The target is a PIN domain-containing protein from Methanobacteriaceae.

Target sequence: MIFIDASFIIALVLEKDEFHEKAVKLLSNIMTEDKIITMPMVVETINLIGSCNGGKVGVKIYEYIKDNYTIINYDKLLDESIIHFLKYDGTLSLADSTAVNVMKNQGISEIYSFDSDFDKVDGIIRVH

Starting minibinder: MSKKELNRIFFMRLVEKAGEDYDDSRIARAFILLSSEVEEEDLDLWVEILVEILREYPDITVEEFVEKVEERFEERKQ

This is the structural model for those sequences.
Amino acid sequence: MIFIDASFIIALVLEKDEFHEKAVKLLSNIMTEDKIITMPMVVETINLIGSCNGGKVGVKIYEYIKDNYTIINYDKLLDESIIHFLKYDGTLSLADSTAVNVMKNQGISEIYSFDSDFDKVDGIIRVH
Amino acid sequence: MSKKELNRIFFMRLVEKAGEDYDDSRIARAFILLSSEVEEEDLDLWVEILVEILREYPDITVEEFVEKVEERFEERKQ
């Protein structure tokens, strides 16, 4: 199991993203993996892609995520995640804090992300 | 077969069909944008169309790509 951050999916989709080539080279590595993402990160991803490439493309990426990822969403997700948001004094967004929460609860050690803010979190290895 | 397994086969066949003519970026685009549309019975048709469009239109935008591929699929599915 691996965790996939919004920045990784955004980099895959947007050809002009600074990290596009890196994301594309890693795509084959994740094809066989159980890929985990949280619903807040899905929302962030689709909002950005929709604003850049239009609603039709945004919907296509939403369907891709539904078909290829396990989307984590449950009633207490934010209540649990706010503890990590507070621990890092808001330097991790609440959405990023949902990733940290799920990773610790499920024993996931690797996050595919171009966001270096995850480097401060103990027990998490950022793959970039 | 499961959707995850179908998508893995779809990705591998896109790579095989494109050969050395395409970089990884264009194959990633085809897979990510269209994998949700692919059913097992139409797999080979989708692979053929996607690679054809990418070869014919090297500068195609993401929005145009989706439209052209869907149009061509409907034409050939008849």

All structures and binding effects here are computed predictions, not measurements.

## Mutant 1: F11Q

We begin with F11Q in the binder's first helix, and the modelled interaction gets much weaker than in the starting design, our reference. F11 rests against the target's L27 and M31; with glutamine, no reliable bound arrangement emerges. A polar amide is probably a poor cover for these hydrophobic side chains.

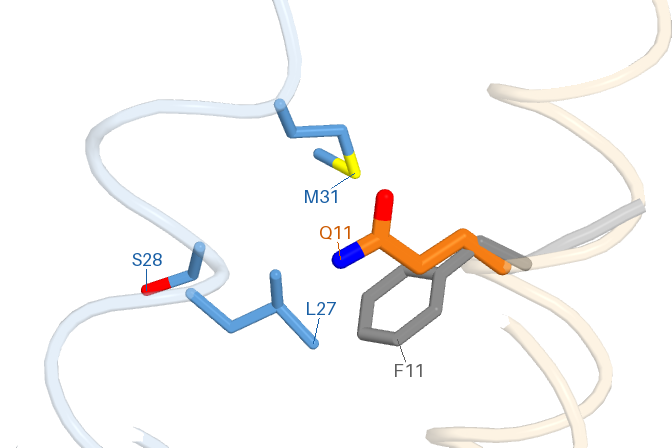
F11Q near the target's L27, S28 and M31, with the old side chain gray, the new one orange and target residues blue. Throughout, dashed lines are the polar contacts of just the one model drawn; a bond that most other predictions lack is treated as absent in the text.

## Mutant 2: I32L and E70D

Pairing I32L in helix 2 with E70D in helix 4 leaves the modelled interaction about the same. Leucine keeps isoleucine's contacts with the target's L12 and Y64 and also reaches L27 and I61. Aspartate, though shorter than glutamate, preserves the salt bridges to target K56 and K60. Both conserve the original chemistry, but we carry neither forward.

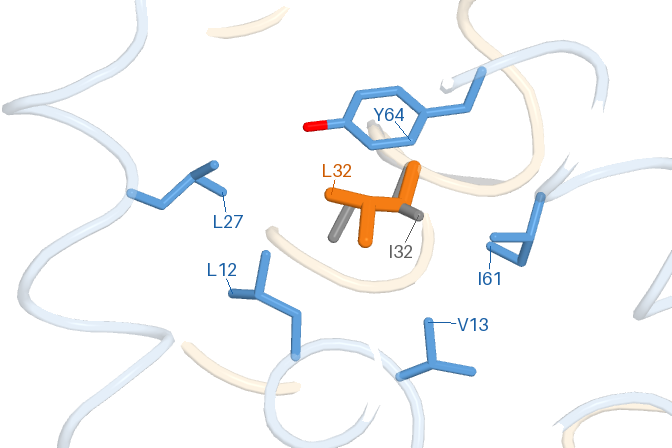
I32L among the target's L12, V13, L27, I61 and Y64.

## Mutant 3: R8K

With R8K, in helix 1, the modelled interaction holds steady. Arginine only grazes the target's M31 and T32, while lysine settles against T32. Exchanging these long, positive side chains seems to matter little, and the reference stays.

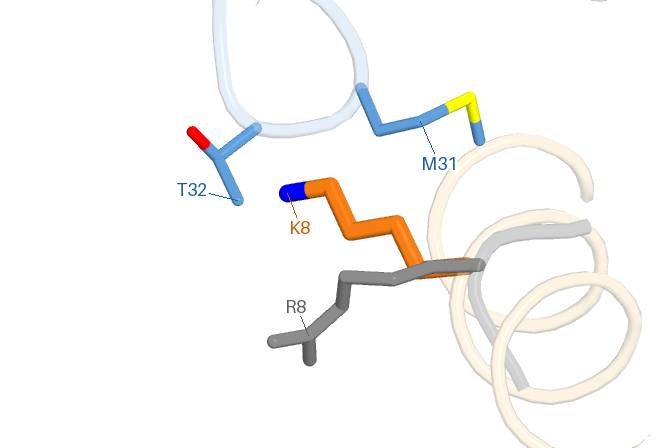
R8K beside the target's M31 and T32.

## Mutant 4: K4Q

One turn earlier, K4Q makes no real difference to the modelled interaction. Lysine brushes the target's D34, and glutamine brushes D67 and N68 instead. Neither engages firmly, which may be why losing the charge goes unnoticed.

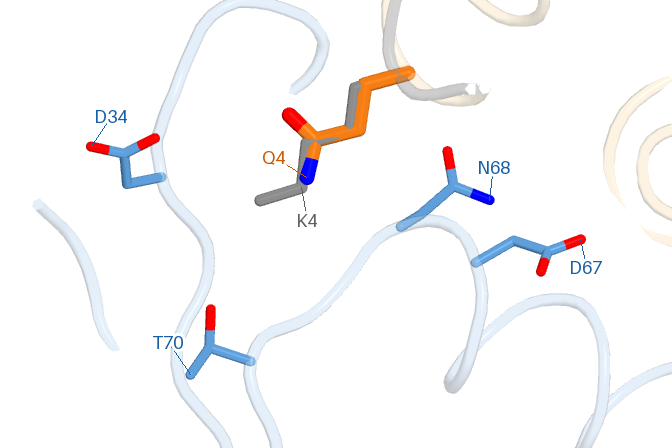
K4Q with the target's D34, D67, N68 and T70.

## Mutant 5: S36W

Next comes S36W in helix 2, and the modelled interaction weakens. Serine sits against the target's E63; tryptophan covers both E63 and K60. Binder K4 and N7 gain contact with target N68, while binder D24 leaves target V24. Perhaps the bulky ring, wedged against charged residues, shifts how the binder sits.

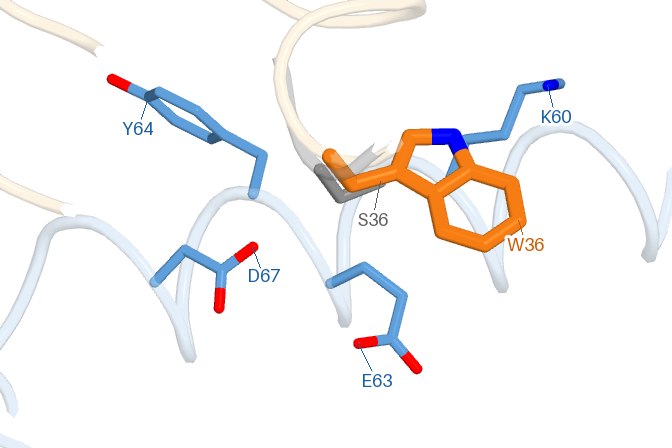
S36W near the target's K60, E63, Y64 and D67.

## Mutant 6: F31V and E37R

When F31V and E37R enter helix 2 together, the modelled interaction becomes far weaker, with no dependable docked structure. In the reference, F31 lies against the target's M31 and Y64, and E37 forms a salt bridge with target K60. Valine offers less hydrophobic surface, and arginine would face a like charge. Either could be responsible.

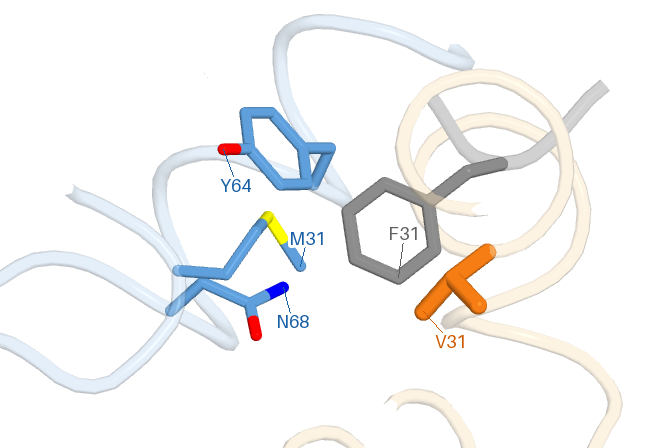
F31V by the target's M31, Y64 and N68.

## Mutant 7: E37Y

E37Y alone gives a weaker modelled interaction. Tyrosine lies along the target's K60 and E63 and hydrogen-bonds to both. Binder S36 also gains hydrogen bonds, to target D67 and the backbone of E63 and Y64. But the salt bridge to K60 is gone, suggesting that the negative charge is worth more than these additions.

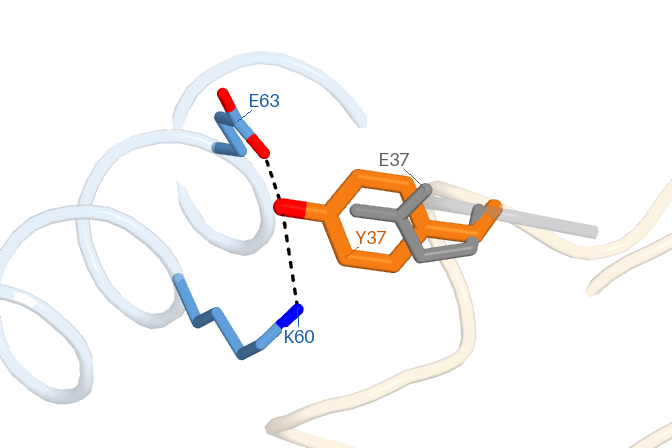
E37Y facing the target's K60 and E63.

## Mutant 8: R29K

After R29K, in helix 2, the modelled interaction is essentially unchanged. Lysine retains arginine's salt bridge to the target's E15 and adds a hydrogen bond to the backbone of V13. Elsewhere, helix 1 gains contacts while binder D24, S36 and V62 lose some, so the differences may cancel. The starting design remains our reference.

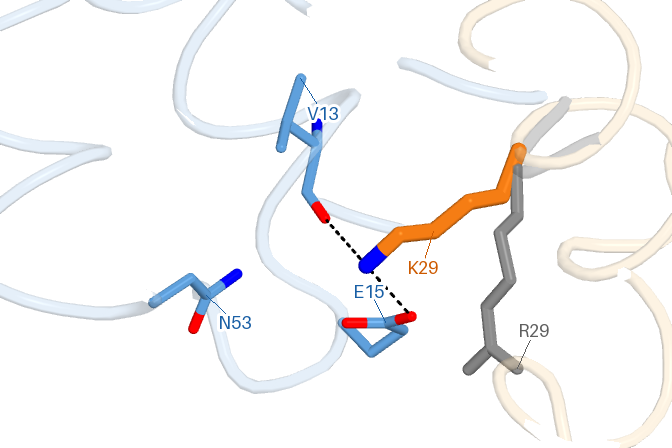
R29K with the target's V13, E15 and N53.

## Mutant 9: K4R and R8Q

Combining K4R and R8Q in helix 1 makes the modelled interaction stronger. Where lysine only skimmed the target's D34, R4 forms a salt bridge with it and hydrogen-bonds to T70. Q8 nestles against target T32, which arginine hardly reached. The broad guanidinium group of R4 suits multiple polar partners, though we cannot divide the credit between the changes. This mutant becomes the reference.

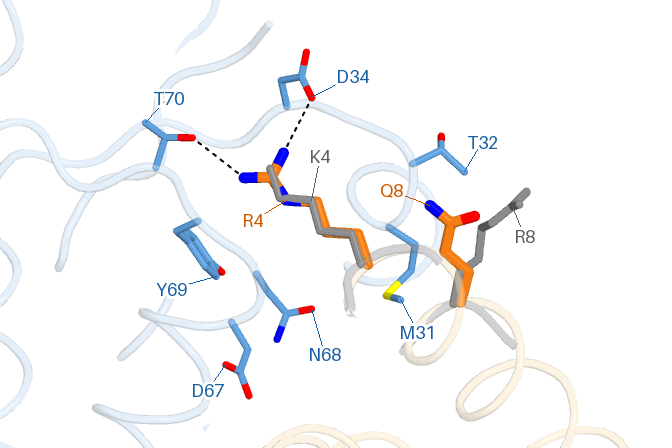
K4R and R8Q along the target's M31, T32, D34 and D67 through T70.

## Mutant 10: F31D and L33F

Now F31D and L33F go into helix 2, and the modelled interaction is weaker than in the updated reference. Aspartate largely gives up F31's contact with the target's M31 and Y64. F33 presses against target V57, K60 and I61, which leucine merely grazed, while binder S36 loses its hydrogen bond to target E63. A charge on a hydrophobic patch is a plausible cost, but the changes are not separated.

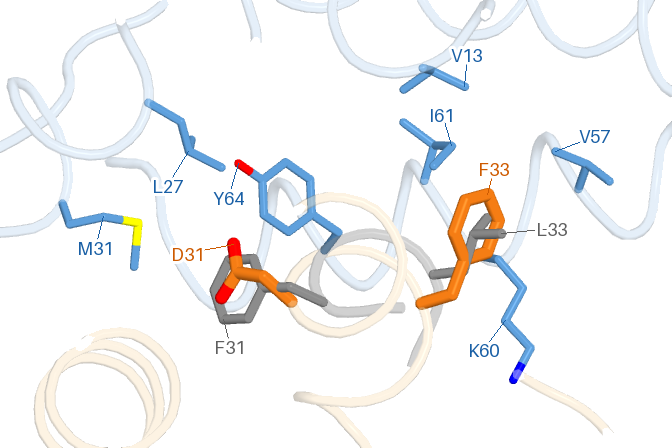
F31D and L33F with target residues including M31, V57, K60, I61 and Y64.

## Mutant 11: K3M and D24W

K3M in helix 1, together with D24W in the following loop, weakens the modelled interaction. Methionine still touches the target's D67 but lacks lysine's complementary charge. Tryptophan, for all its size, makes less contact with target V24 than aspartate does. Both differences could contribute.

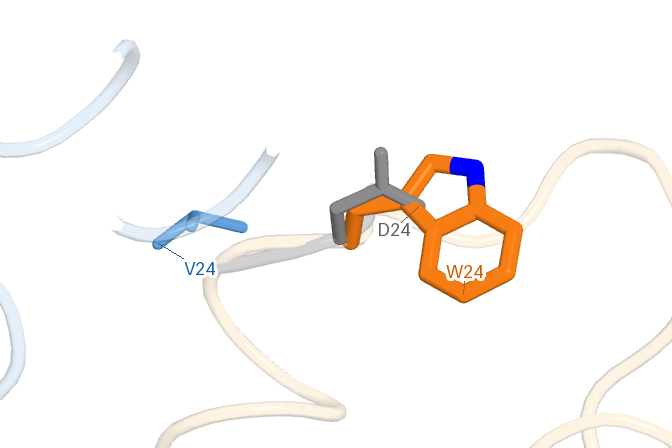
D24W beside the target's V24.

## Mutant 12: F11Y

For F11Y, the modelled interaction stays roughly level. In this reference, F11 contacts the target's L27, S28 and M31, and tyrosine keeps L27 and M31. Recall the glutamine mutant: the comparison suggests that the aromatic ring matters and an added hydroxyl is tolerated. We keep phenylalanine.

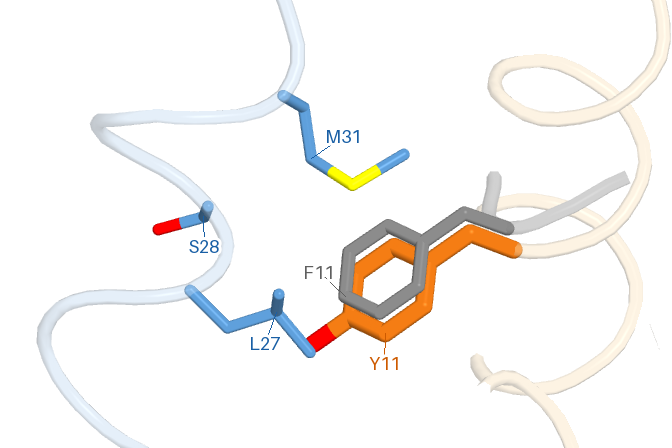
F11Y against the target's L27, S28 and M31.

## Mutant 13: A28L and R29Q

Two neighbouring changes in helix 2, A28L and R29Q, yield a weaker modelled interaction. Leucine extends alanine's contact with the target's V24 to L27, while binder F11 loses L27 and S28. Glutamine gives up the salt bridge to target E15 and makes only glancing contacts. Leucine may be crowding F11, or glutamine may offer too little in return for that bridge.

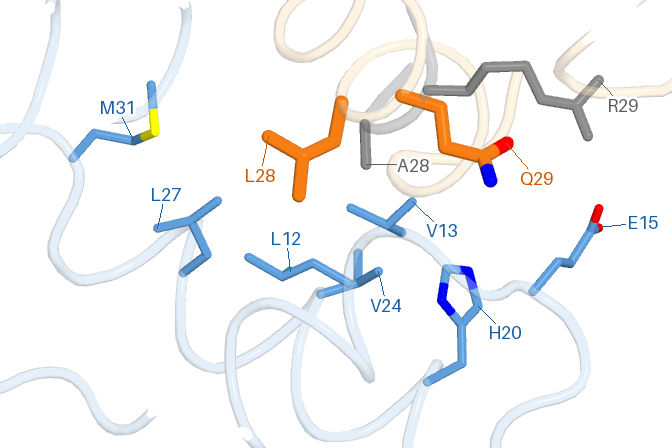
A28L and R29Q with target residues including E15, H20, V24 and L27.

## Mutant 14: L33I and E63R

The modelled interaction gets weaker with L33I in helix 2 and E63R in helix 4. Isoleucine makes firmer contact with the target's K60 than leucine does. The binder's E63 rests on target N53, whereas arginine just skims N53, G54 and V57. Reversing the charge near the target's lysines may hurt, but these contacts do not settle the cause.

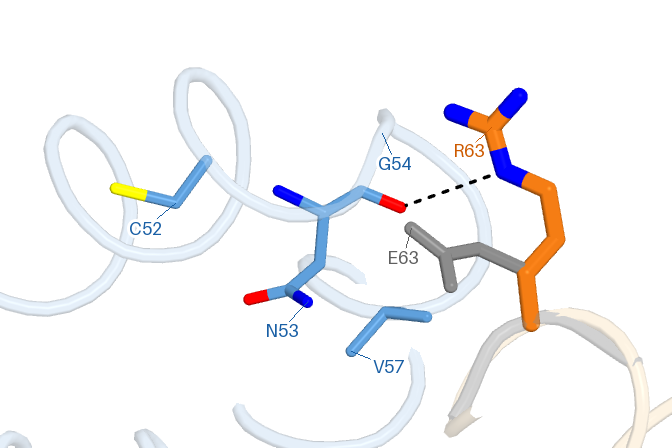
The binder's E63R near the target's C52, N53, G54 and V57.

## Mutant 15: F11M and E63S

Take F11M with E63S, and the modelled interaction weakens. Methionine keeps the target's L27 and M31 but loses S28, and the short serine scarcely reaches target N53. Since tyrosine also loses S28 without penalty, the missing ring or the missing glutamate is the likelier explanation.

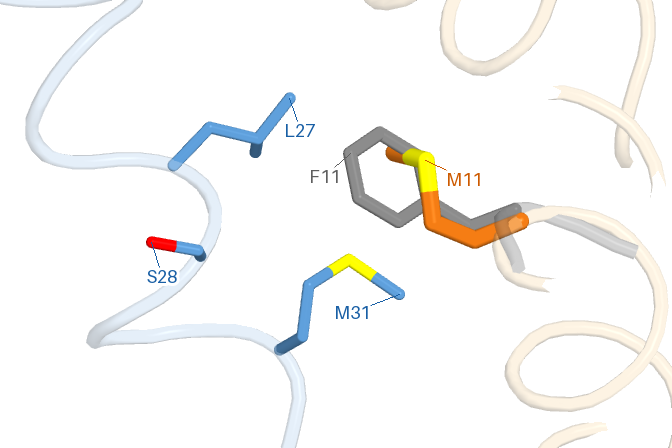
F11M next to the target's L27, S28 and M31.

## Mutant 16: D23F

In the loop before helix 2, D23F leaves the modelled interaction about where it was. Aspartate has no consistent partner, while phenylalanine finds the target's L27. Meanwhile, binder R29 trades its salt bridge with target E15 for a hydrogen bond to the backbone of V13, and helix 4 loses some contact. The added hydrophobic contact brings no net gain, so the reference stands.

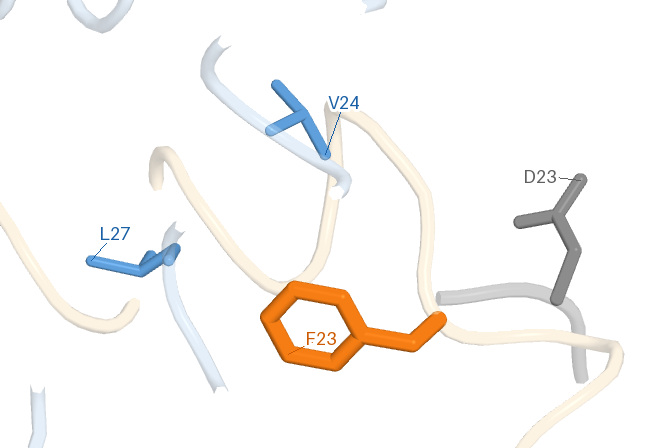
D23F near the target's V24 and L27, with the old binder superimposed on the new pose.

## Mutant 17: K3L and Q8E

With K3L and Q8E in helix 1, we get a weaker modelled interaction. Both positions keep their partners, the target's D67 and T32 respectively, while binder S36 rearranges its hydrogen bonds. Charge offers a possible explanation: the pair removes a positive group and adds a negative one near the target's acidic D34 and D67.

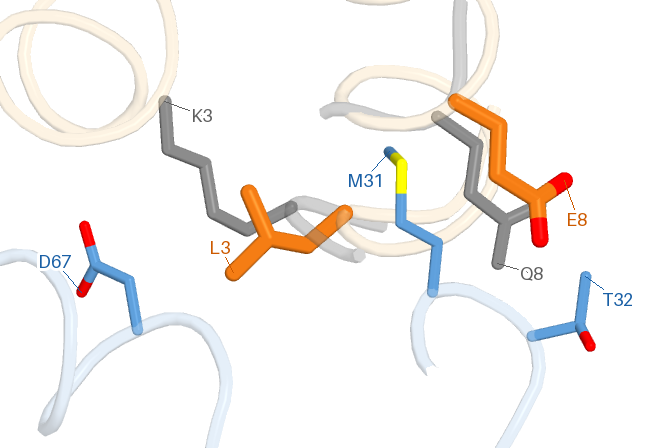
K3L and Q8E with the target's M31, T32 and D67.

## Mutant 18: R29I

R29I, in helix 2, makes the modelled interaction much stronger. The salt bridge to the target's E15 disappears, and isoleucine fits against E15 and H20. Binder R4 and N7 gain contact with target N68, and Q8 with M31, while V62, E63 and V66 in helix 4 lose theirs. A compact hydrophobic side chain may seat the binder better than the flexible, polar arginine, lysine or glutamine. This becomes the reference.

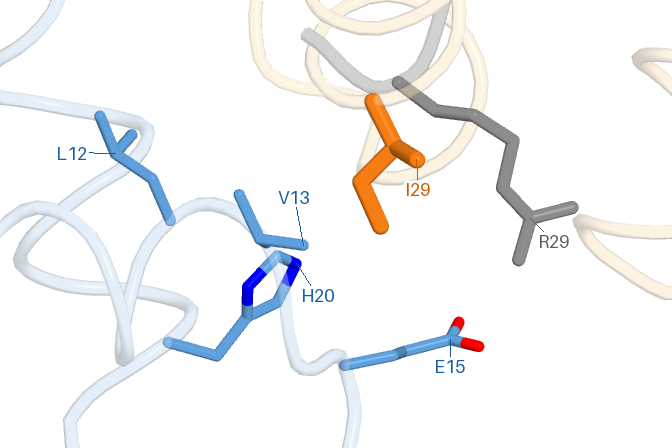
R29I among the target's L12, V13, E15 and H20.

## What this target wants

The best design overall carries K4R, R8Q and R29I. Its modelled interaction is far stronger than the starting design's, and its interface is confidently predicted.

Final sequence: MSKRELNQIFFMRLVEKAGEDYDDSRIAIAFILLSSEVEEEDLDLWVEILVEILREYPDITVEEFVEKVEERFEERKQ

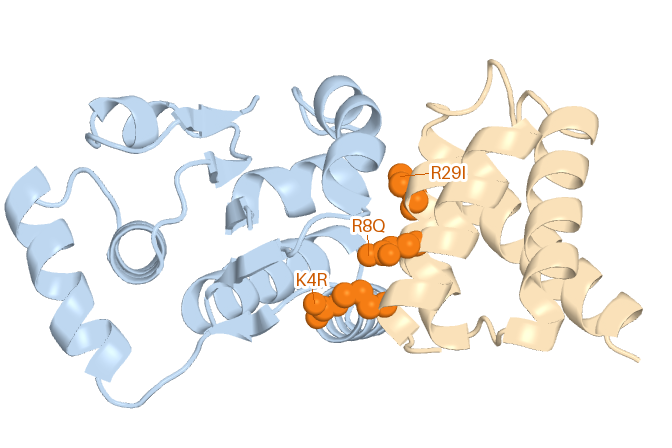
The final complex, with the target pale blue, the binder pale orange and the changed side chains as orange spheres.

The predictions favor a hydrophobic center carried by helices 1 and 2. That means an aromatic ring at binder position 11 against target L27 and M31, and isoleucine or leucine at 32 against L12 and Y64. Isoleucine at 29, against target E15 and H20, gives the clearest gain. Phenylalanine at 31 and a small residue at 28 look worth keeping, although both are tested only in paired changes.

Around that center, the predictions favor glutamate at binder position 37 for target K60, and serine at 36 for target E63. R4 and Q8 help as a pair; in the final model they hydrogen-bond to the backbone of target Y69 and M31 respectively, and the bridge to D34 is no longer seen. Lysine at 3, beside target D67, is tentatively preferred.

The things to avoid are glutamine at binder position 11, tryptophan at 36, loss of the charge at 37 and, less certainly, small or charged residues at 31. Extra contacts alone do not ensure stronger predicted binding, and salt bridges need judging individually: the one to target K60 appears valuable, while the one to E15 is better traded for isoleucine's close fit.